# Designing a minibinder against a Pantoea Tai4 protein

The target is a T6SS amidase immunity protein of the Tai4 family, from an unclassified Pantoea.

Target sequence: MFSNWLLNRCAGKVSSDKAFTDDAFKSASVWLEASHLPVDAFSEGDRLIDDYLKMDLTGSIAGNFGMLKCTLLSQCQDAETVYRKYSASHEPD

Starting binder sequence: PLDESLFSPAVREKLKKVTDEQKRDIAKAVETAKSPGQRDRRAMALLQIAESGDKDAWKAELKRLMQ

Computed backbone of the complex, before any changes:
């Protein structure tokens, strides 16, 4: 659930297409509410997203690479570290 | 009227950045929450959308949370 939230939230932040961003942010919200994680996980996750989106990947291929950053982020060790930090304090429903 | 003391610090910080209308919308969306955790998560979900400025996503999420 947390990696799915990361992917959807990040994708919404990188897109300029309104229909896509609406869908992405709504989808992220569904994952967030279903997660049973403390909201601090998603605050820290948002900071992690912003850090990854600041990365400059222009060396190999011209372009913004927003979706590459989002897919790397959703599977990275930093994301796992955030998840483990907050999953031990799993909130009651 | 929204009682902001019911939310975690992370939610309260974001509430400082939204309009009174948005706070009233959040109050409606969390009214049916079954736990403090669900209340926090619903508020956070809306507040993260508010940061994007995407008013259509905001309206869609309000509808989903109030169903």
């Amino acid at each position: 659930m947390f990696s799915n939230w990361l992917l959807n939230r990040c994708a919404g932040k990188v897109s300029s297409d309104k229909a896509f961003t609406d869908d992405a942010f709504k989808s992220a919200s569904v994952w967030l509410e279903a997660s049973h994680l403390p909201v601090d996980a998603f605050s820290e996750g948002d900071r992690l997203i912003d850090d990854y989106l600041k990365m400059d990947l222009t060396g190999s291929i011209a372009g913004n690479f927003g979706m590459l950053k989002c897919t790397l982020l959703s599977q990275c060790q930093d994301a796992e570290t955030v998840y483990r930090k907050y999953s031990a304090s799993h909130e009651p429903d | 009227p929204l009682d902001e003391s019911l939310f975690s610090p992370a939610v309260r910080e974001k509430l400082k950045k939204v309009t009174d209308e948005q706070k009233r919308d959040i109050a409606k969306a969390v009214e049916t929450a079954k736990s403090p955790g669900q209340r926090d998560r619903r508020a956070m979900a809306l507040l993260q959308i508010a940061e994007s400025g995407d008013k259509d996503a905001w309206k869609a999420e309000l509808k989903r949370l109030m169903q």

All structures and changes in binding described here are computed predictions, not measurements.

## Helix 3 and the loop that follows

In the binder, Ile49 only grazes target Arg9, Phe25 and Ser29, while Asp56 forms a salt bridge with target Lys18 near the like-charged Asp22. What does p.Ile49Leu/p.Asp56Glu do?

Result: Predicted binding is essentially unchanged, and the starting design remains the running best. Leu49 rests against target Phe25, but Glu56 gives up the salt bridge, so a gain and a loss may cancel.

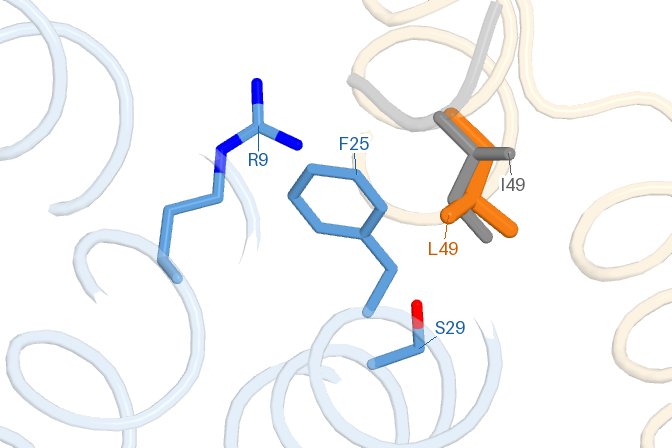
The p.Ile49Leu replacement, with the old side chain gray, the new one orange, and target Arg9, Phe25 and Ser29 blue. The close-ups each come from a single predicted structure, whose polar contacts are dashed; the description keeps to bonds found in a majority of the models.

Binder Arg41 lies against target Leu32, Glu33 and His36, hydrogen-bonds to the Glu33 backbone, and pairs with target Glu91 and Asp93. How does p.Arg41Asn fare?

Result: The modelled interaction gets much weaker, and the binder cannot be placed reliably. Asparagine probably lacks the reach and charge to maintain these contacts.

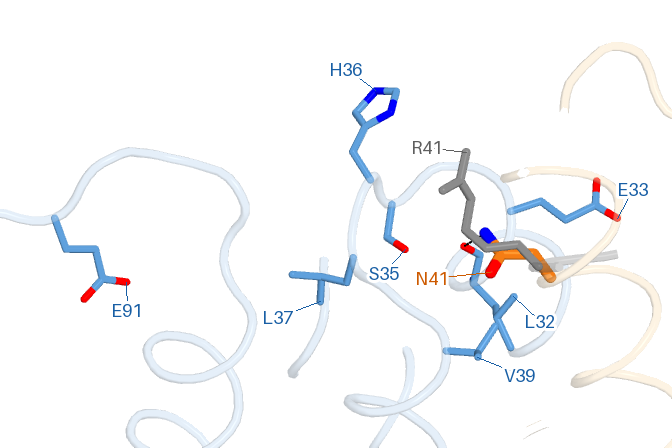
The p.Arg41Asn replacement beside target Leu32, Glu33, His36 and Glu91.

In the binder's loop, Asp54 makes a salt bridge to target Lys18 and a hydrogen bond to Thr21, close to target Asp22. What follows from p.Asp54Ser?

Result: It is predicted to boost binding greatly, and this variant becomes the running best. Ser54 hydrogen-bonds to target Asp22, which binder Ala57 now also touches. Turning a repulsion between acids into a hydrogen bond apparently outweighs the lost salt bridge.

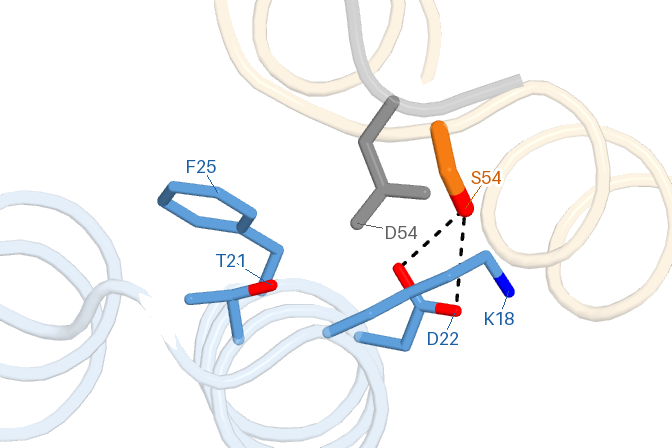
The p.Asp54Ser replacement with target Lys18, Thr21, Asp22 and Phe25.

Binder Arg41 still meets target Leu32, Glu33, His36 and Glu91. What happens with p.Arg41Met, which offers a long, uncharged side chain?

Result: Predicted binding falls sharply, and no dependable complex emerges. Length and hydrophobic surface alone seem unable to stand in for arginine's charged tip.

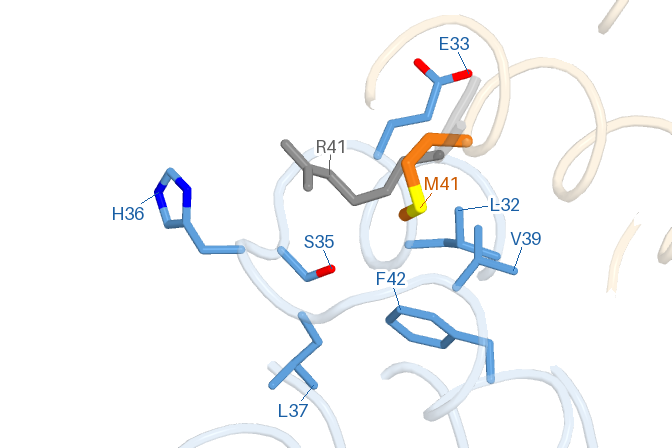
The p.Arg41Met replacement near target Leu32, Glu33 and His36.

Binder Gln48 touches target Arg9 and hydrogen-bonds with it, Asp46 and the Phe42 backbone. How does changing it along with that same arginine, in p.Arg41Leu/p.Gln48Asp, turn out?

Result: The modelled interaction gets far weaker, with no trustworthy arrangement to inspect. Losing Arg41 could be enough to explain this, so the effect of Asp48 is unknown.

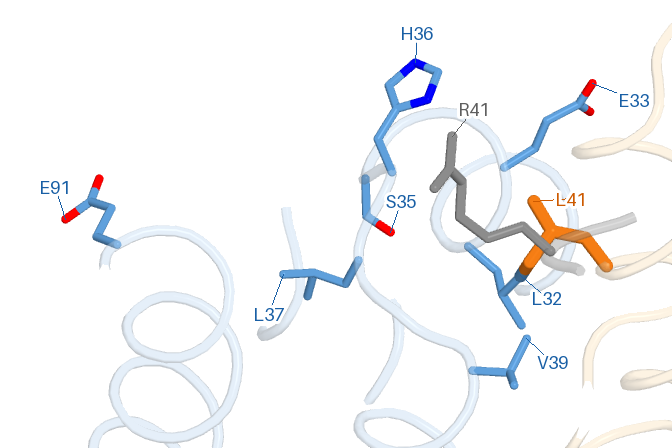
The p.Arg41Leu replacement with target Leu32, Glu33, His36 and Glu91.

## Around target Phe25, Lys26 and Ser29

Binder Ala10, in helix 1, skims target Val39, Asp40 and Ser43, and binder Ala45 sits against target Ser29. What comes of p.Ala10Tyr/p.Ala45Tyr?

Result: The pair is predicted to diminish binding greatly, leaving the binder's position uncertain. A bulky ring may not fit at position 45, though either tyrosine could be responsible.

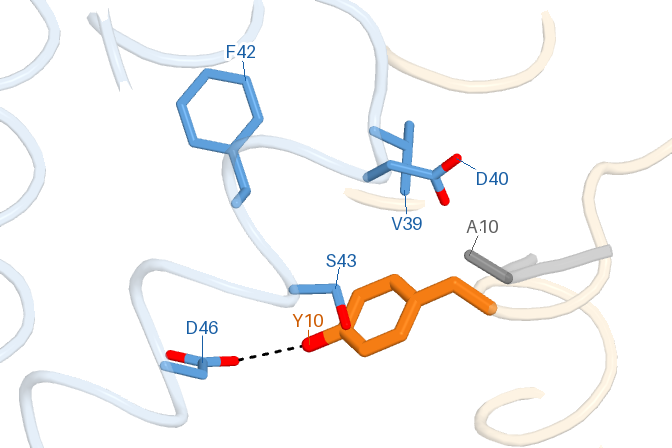
The p.Ala10Tyr replacement facing target Val39, Asp40 and Ser43.

Binder Ser52 hydrogen-bonds to target Arg9 and touches Phe25, while binder Ala60 hardly reaches target Lys26. What is the effect of p.Ser52Thr/p.Ala60Ser?

Result: The modelled interaction gets stronger, and both replacements join the running best. Thr52 keeps serine's contacts, Ser60 touches and hydrogen-bonds to target Lys26, and binder Ile49 settles against target Phe25. The added hydroxyl and methyl groups may each help, but their contributions cannot be separated.

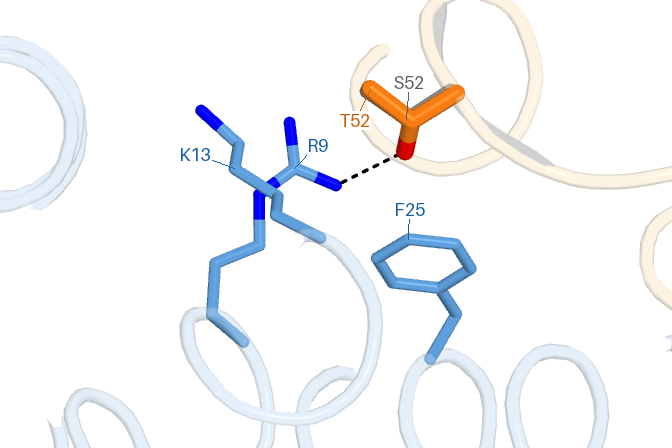
The p.Ser52Thr replacement with target Arg9, Lys13 and Phe25.

Binder Ala45 meets target Ser29 from within helix 3. How does the interface respond to p.Ala45Pro?

Result: Predicted binding drops steeply. Pro45 touches target Ser29 and Leu32, but binder Arg41 and Arg42 lose their packing against target Glu33, and Arg41 loses its hydrogen bond there. Proline has no backbone amide hydrogen and may distort the helix carrying both arginines.

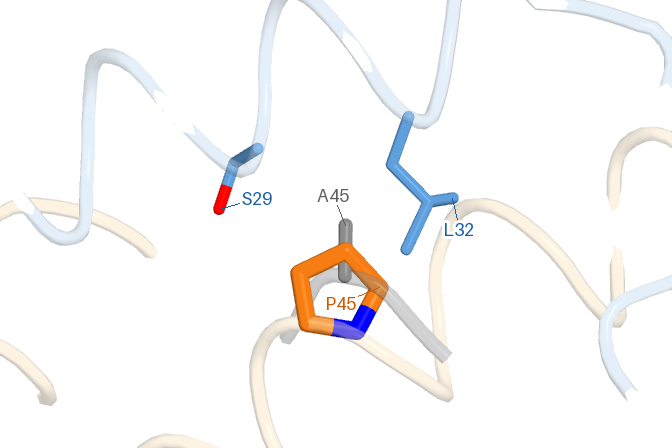
The p.Ala45Pro replacement beside target Ser29 and Leu32.

Binder Met44 lies on target Leu32 and Val39, and binder Thr52 engages target Arg9 and Phe25. Where does p.Met44Ser/p.Thr52Gln lead?

Result: The modelled interaction gets weaker. Ser44 retains only target Val39, and Gln52 touches target Lys13 and Phe25 but drops the hydrogen bond to Arg9. Reduced hydrophobic cover, the missing bond or both may be the cause.

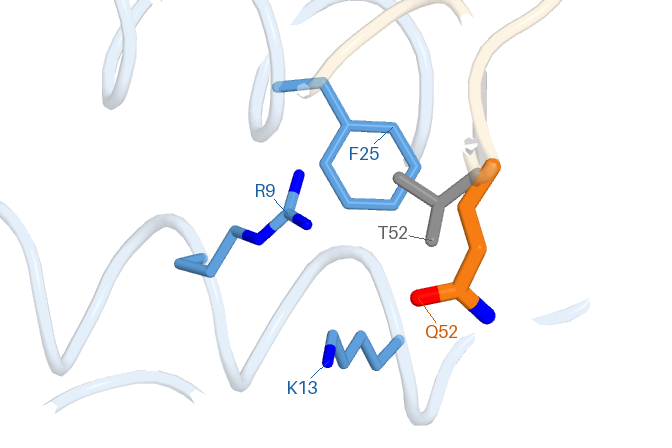
The p.Thr52Gln replacement near target Arg9, Lys13 and Phe25.

Binder Ala45 and Ile49, a helical turn apart, touch target Ser29 and Phe25 respectively. What if p.Ala45Leu/p.Ile49Ala enlarges one and shrinks the other?

Result: This is predicted to diminish binding substantially. Leu45 reaches target Ser29, Leu32 and Glu33, while Ala49 makes no lasting contact. Binder Arg41 and Arg42 lose the same contacts as with proline, suggesting that bulk at position 45 crowds them away from target Glu33, although Ala49 may share the blame.

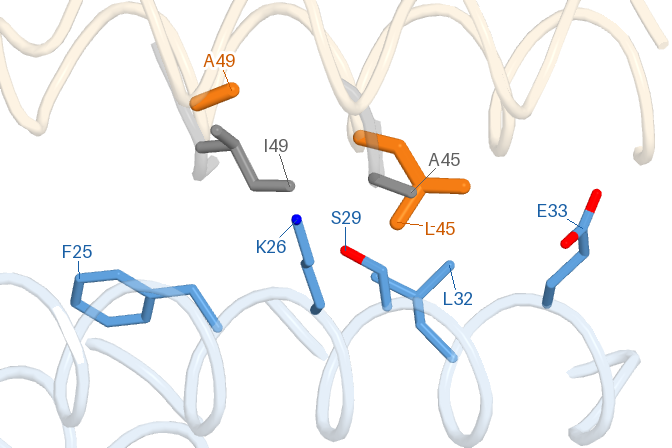
The p.Ala45Leu/p.Ile49Ala replacements with target Phe25, Ser29, Leu32 and Glu33.

## Along helix 3 and into helix 4

In the running best, Arg41 contacts target Leu32, Glu33, His36 and Asp93, and Gln48 bonds with target Arg9 and the Phe42 backbone. What does p.Arg41Gln/p.Gln48His bring?

Result: The modelled interaction gets much weaker. Gln41 touches target Leu32 and bonds to the Leu37 backbone but forms no salt bridge. His48 keeps target Arg9 and adds Trp5 while losing Phe42. Earlier variants make the missing arginine the likelier cause.

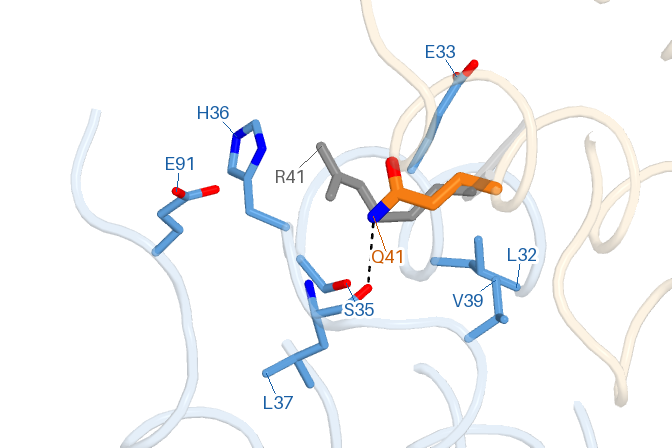
The p.Arg41Gln replacement with target Leu32, Glu33, His36 and Leu37.

Binder Glu51 forms a salt bridge with target Arg9 and also lies near the like-charged target Asp46. Which way does p.Glu51Ile tip the balance?

Result: It is predicted to diminish binding severely, and the complex cannot be modelled with confidence. The attraction to target Arg9 probably matters more than any repulsion from Asp46.

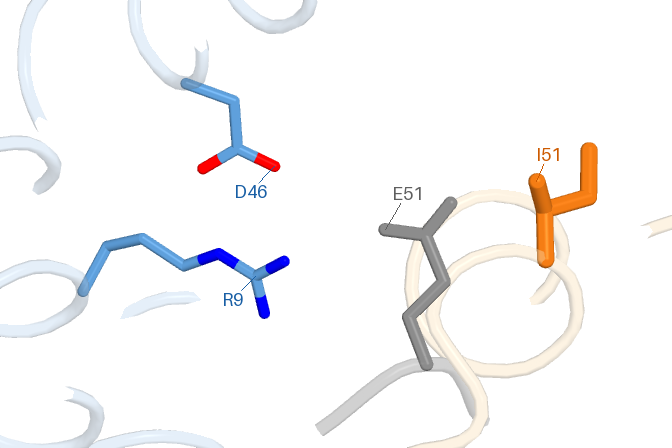
The p.Glu51Ile variant laid onto the earlier design's pose, with target Arg9 and Asp46.

Binder Ser54 hydrogen-bonds to target Asp22. How does a ring fare here, in p.Ser54His?

Result: The modelled interaction gets weaker. His54 leans on target Thr21 and Phe25, but the bond to Asp22 disappears, as does that between binder Thr52 and target Arg9. The added packing seems not to repay those losses.

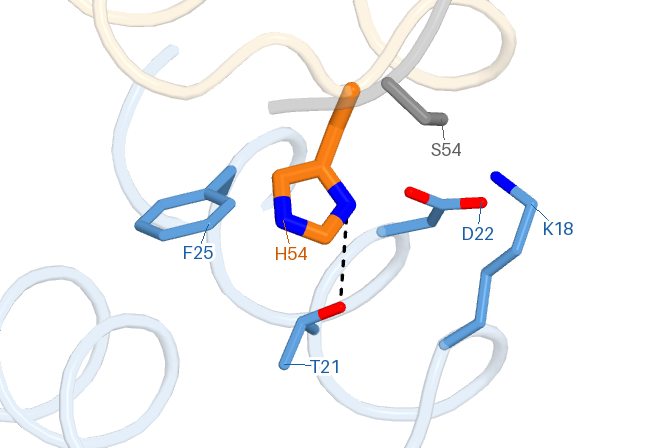
The p.Ser54His replacement beside target Thr21, Asp22 and Phe25.

Binder Arg41 spans target Leu32, Glu33 and His36 and pairs with Asp93. What does p.Arg41Gln do on its own?

Result: Predicted binding declines greatly, with no reliable placement of the binder. Glutamine is therefore costly even without His48, presumably because a neutral amide cannot form the salt bridge.

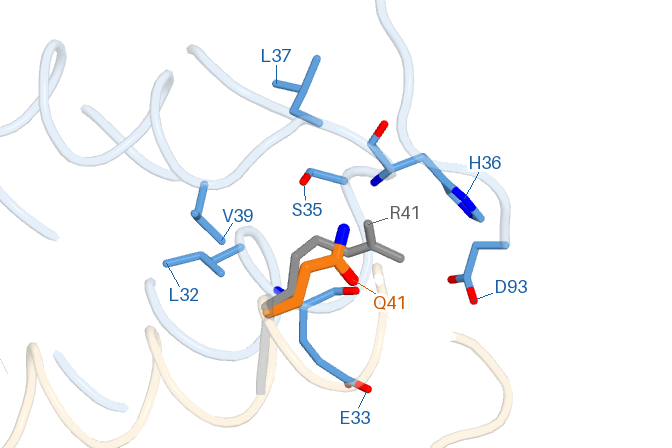
The p.Arg41Gln variant laid onto the earlier design's pose, with target Leu32, Glu33, His36 and Asp93.

Binder Ile49 rests on target Phe25. What happens when p.Ile49Val trims it by one carbon?

Result: The modelled interaction gets stronger, and Val49 enters the running best. It touches target Lys26, as binder Ala57 now does, and binder Ala45 gains a backbone hydrogen bond with target Ser29. The smaller side chain may let the helices settle together more closely. Hydrogen bonds to target Arg9, Glu33 and Phe42 are lost, however, so the contacts explain the gain only partly.

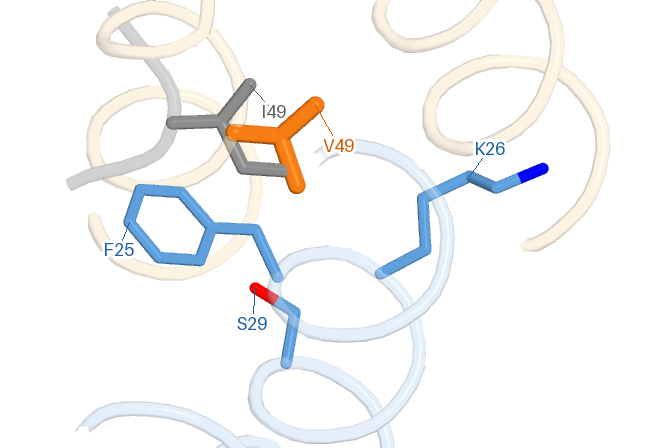
The p.Ile49Val replacement with target Phe25, Lys26 and Ser29.

Binder Glu51 still pairs with target Arg9, near Asp46. What follows from p.Glu51Asp, with the same charge on a shorter side chain?

Result: The replacement is predicted to diminish binding greatly. Asp51 keeps the salt bridge and touches target Phe25, while binder Ala57 leaves target Lys26. The contacts do not explain so large a loss, though a shorter reach might strain the fit.

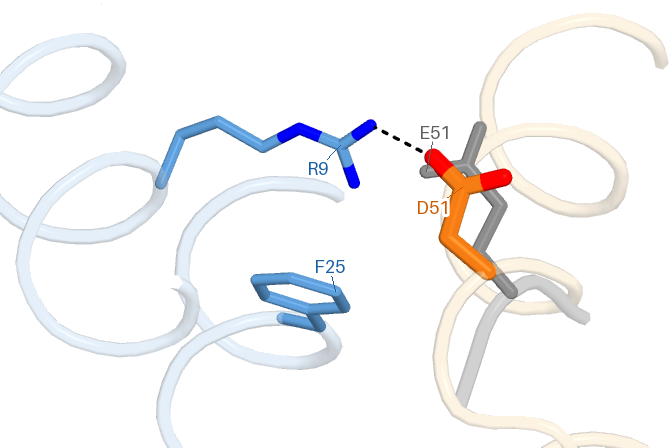
The p.Glu51Asp replacement near target Arg9 and Phe25.

Binder Arg41 now lies against target Leu32 and His36, bonds to the Leu37 backbone and pairs with Glu91. How does p.Arg41Gln behave in this setting?

Result: The modelled interaction again gets far weaker, and the binding geometry is unresolved. Although arginine's partners shift between designs, its long, positive side chain appears to remain important.

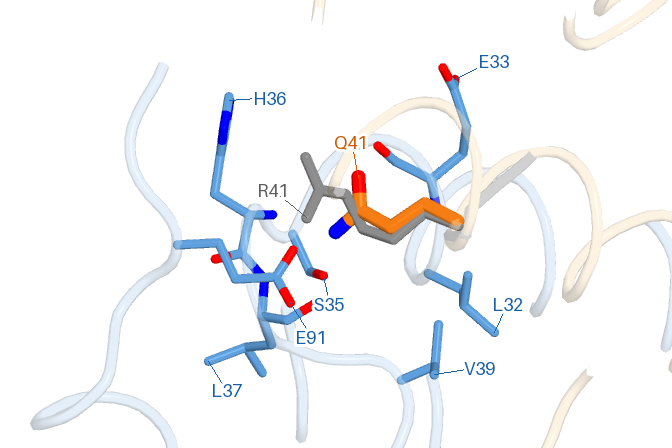
The p.Arg41Gln variant laid onto the earlier design's pose, with target Leu32, His36, Leu37 and Glu91.

In binder helix 4, Arg64 touches target Val30 and forms a salt bridge with Glu33. What is the effect of p.Arg64Lys?

Result: It is predicted to diminish binding. Lys64 only brushes target Lys26, Ser29, Val30 and Glu33, and binder Arg42 also loses its salt bridge to Glu33. Arginine's longer reach and broader charged group probably help organize this cluster.

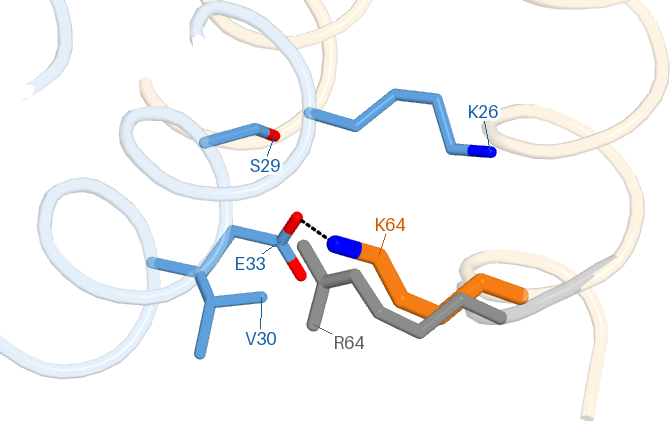
The p.Arg64Lys replacement with target Lys26, Ser29, Val30 and Glu33.

## The whole interface

The best design overall carries p.Ile49Val/p.Ser52Thr/p.Asp54Ser/p.Ala60Ser. It is predicted to bind far more strongly than the starting design, through a confidently modelled interface.

Final binder sequence: PLDESLFSPAVREKLKKVTDEQKRDIAKAVETAKSPGQRDRRAMALLQVAETGSKDAWKSELKRLMQ

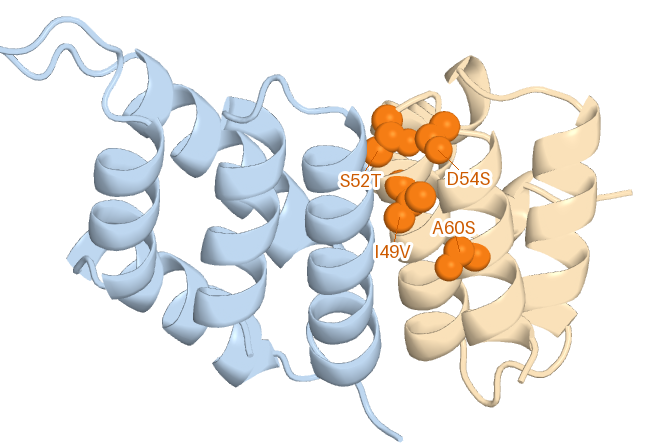
The final complex, with the target pale blue, the binder pale orange, and side chains that differ from the start as orange spheres.

The predictions favor a binder whose helix 3 carries the interface, supported by the following loop and helix 4. They favor long charged side chains as anchors: Arg41 across target Leu32 and His36 toward the acidic tail, Glu51 at target Arg9, and Arg64 alongside Arg42 at target Glu33.

Along the target helix from Asp22 to Ser29, they favor compact binder residues: Ala45, Val49 and especially Ser54, which offers target Asp22 a hydroxyl in place of a like charge. Thr52 and Ser60 are supported as a pair, and Met44 over target Leu32 and Val39 more tentatively.

In the binder, the predictions argue against replacing Arg41, placing proline or probably any bulky residue at position 45, and using aspartate or histidine at position 54. They also disfavor shortening Glu51 or Arg64, even when the charge is preserved.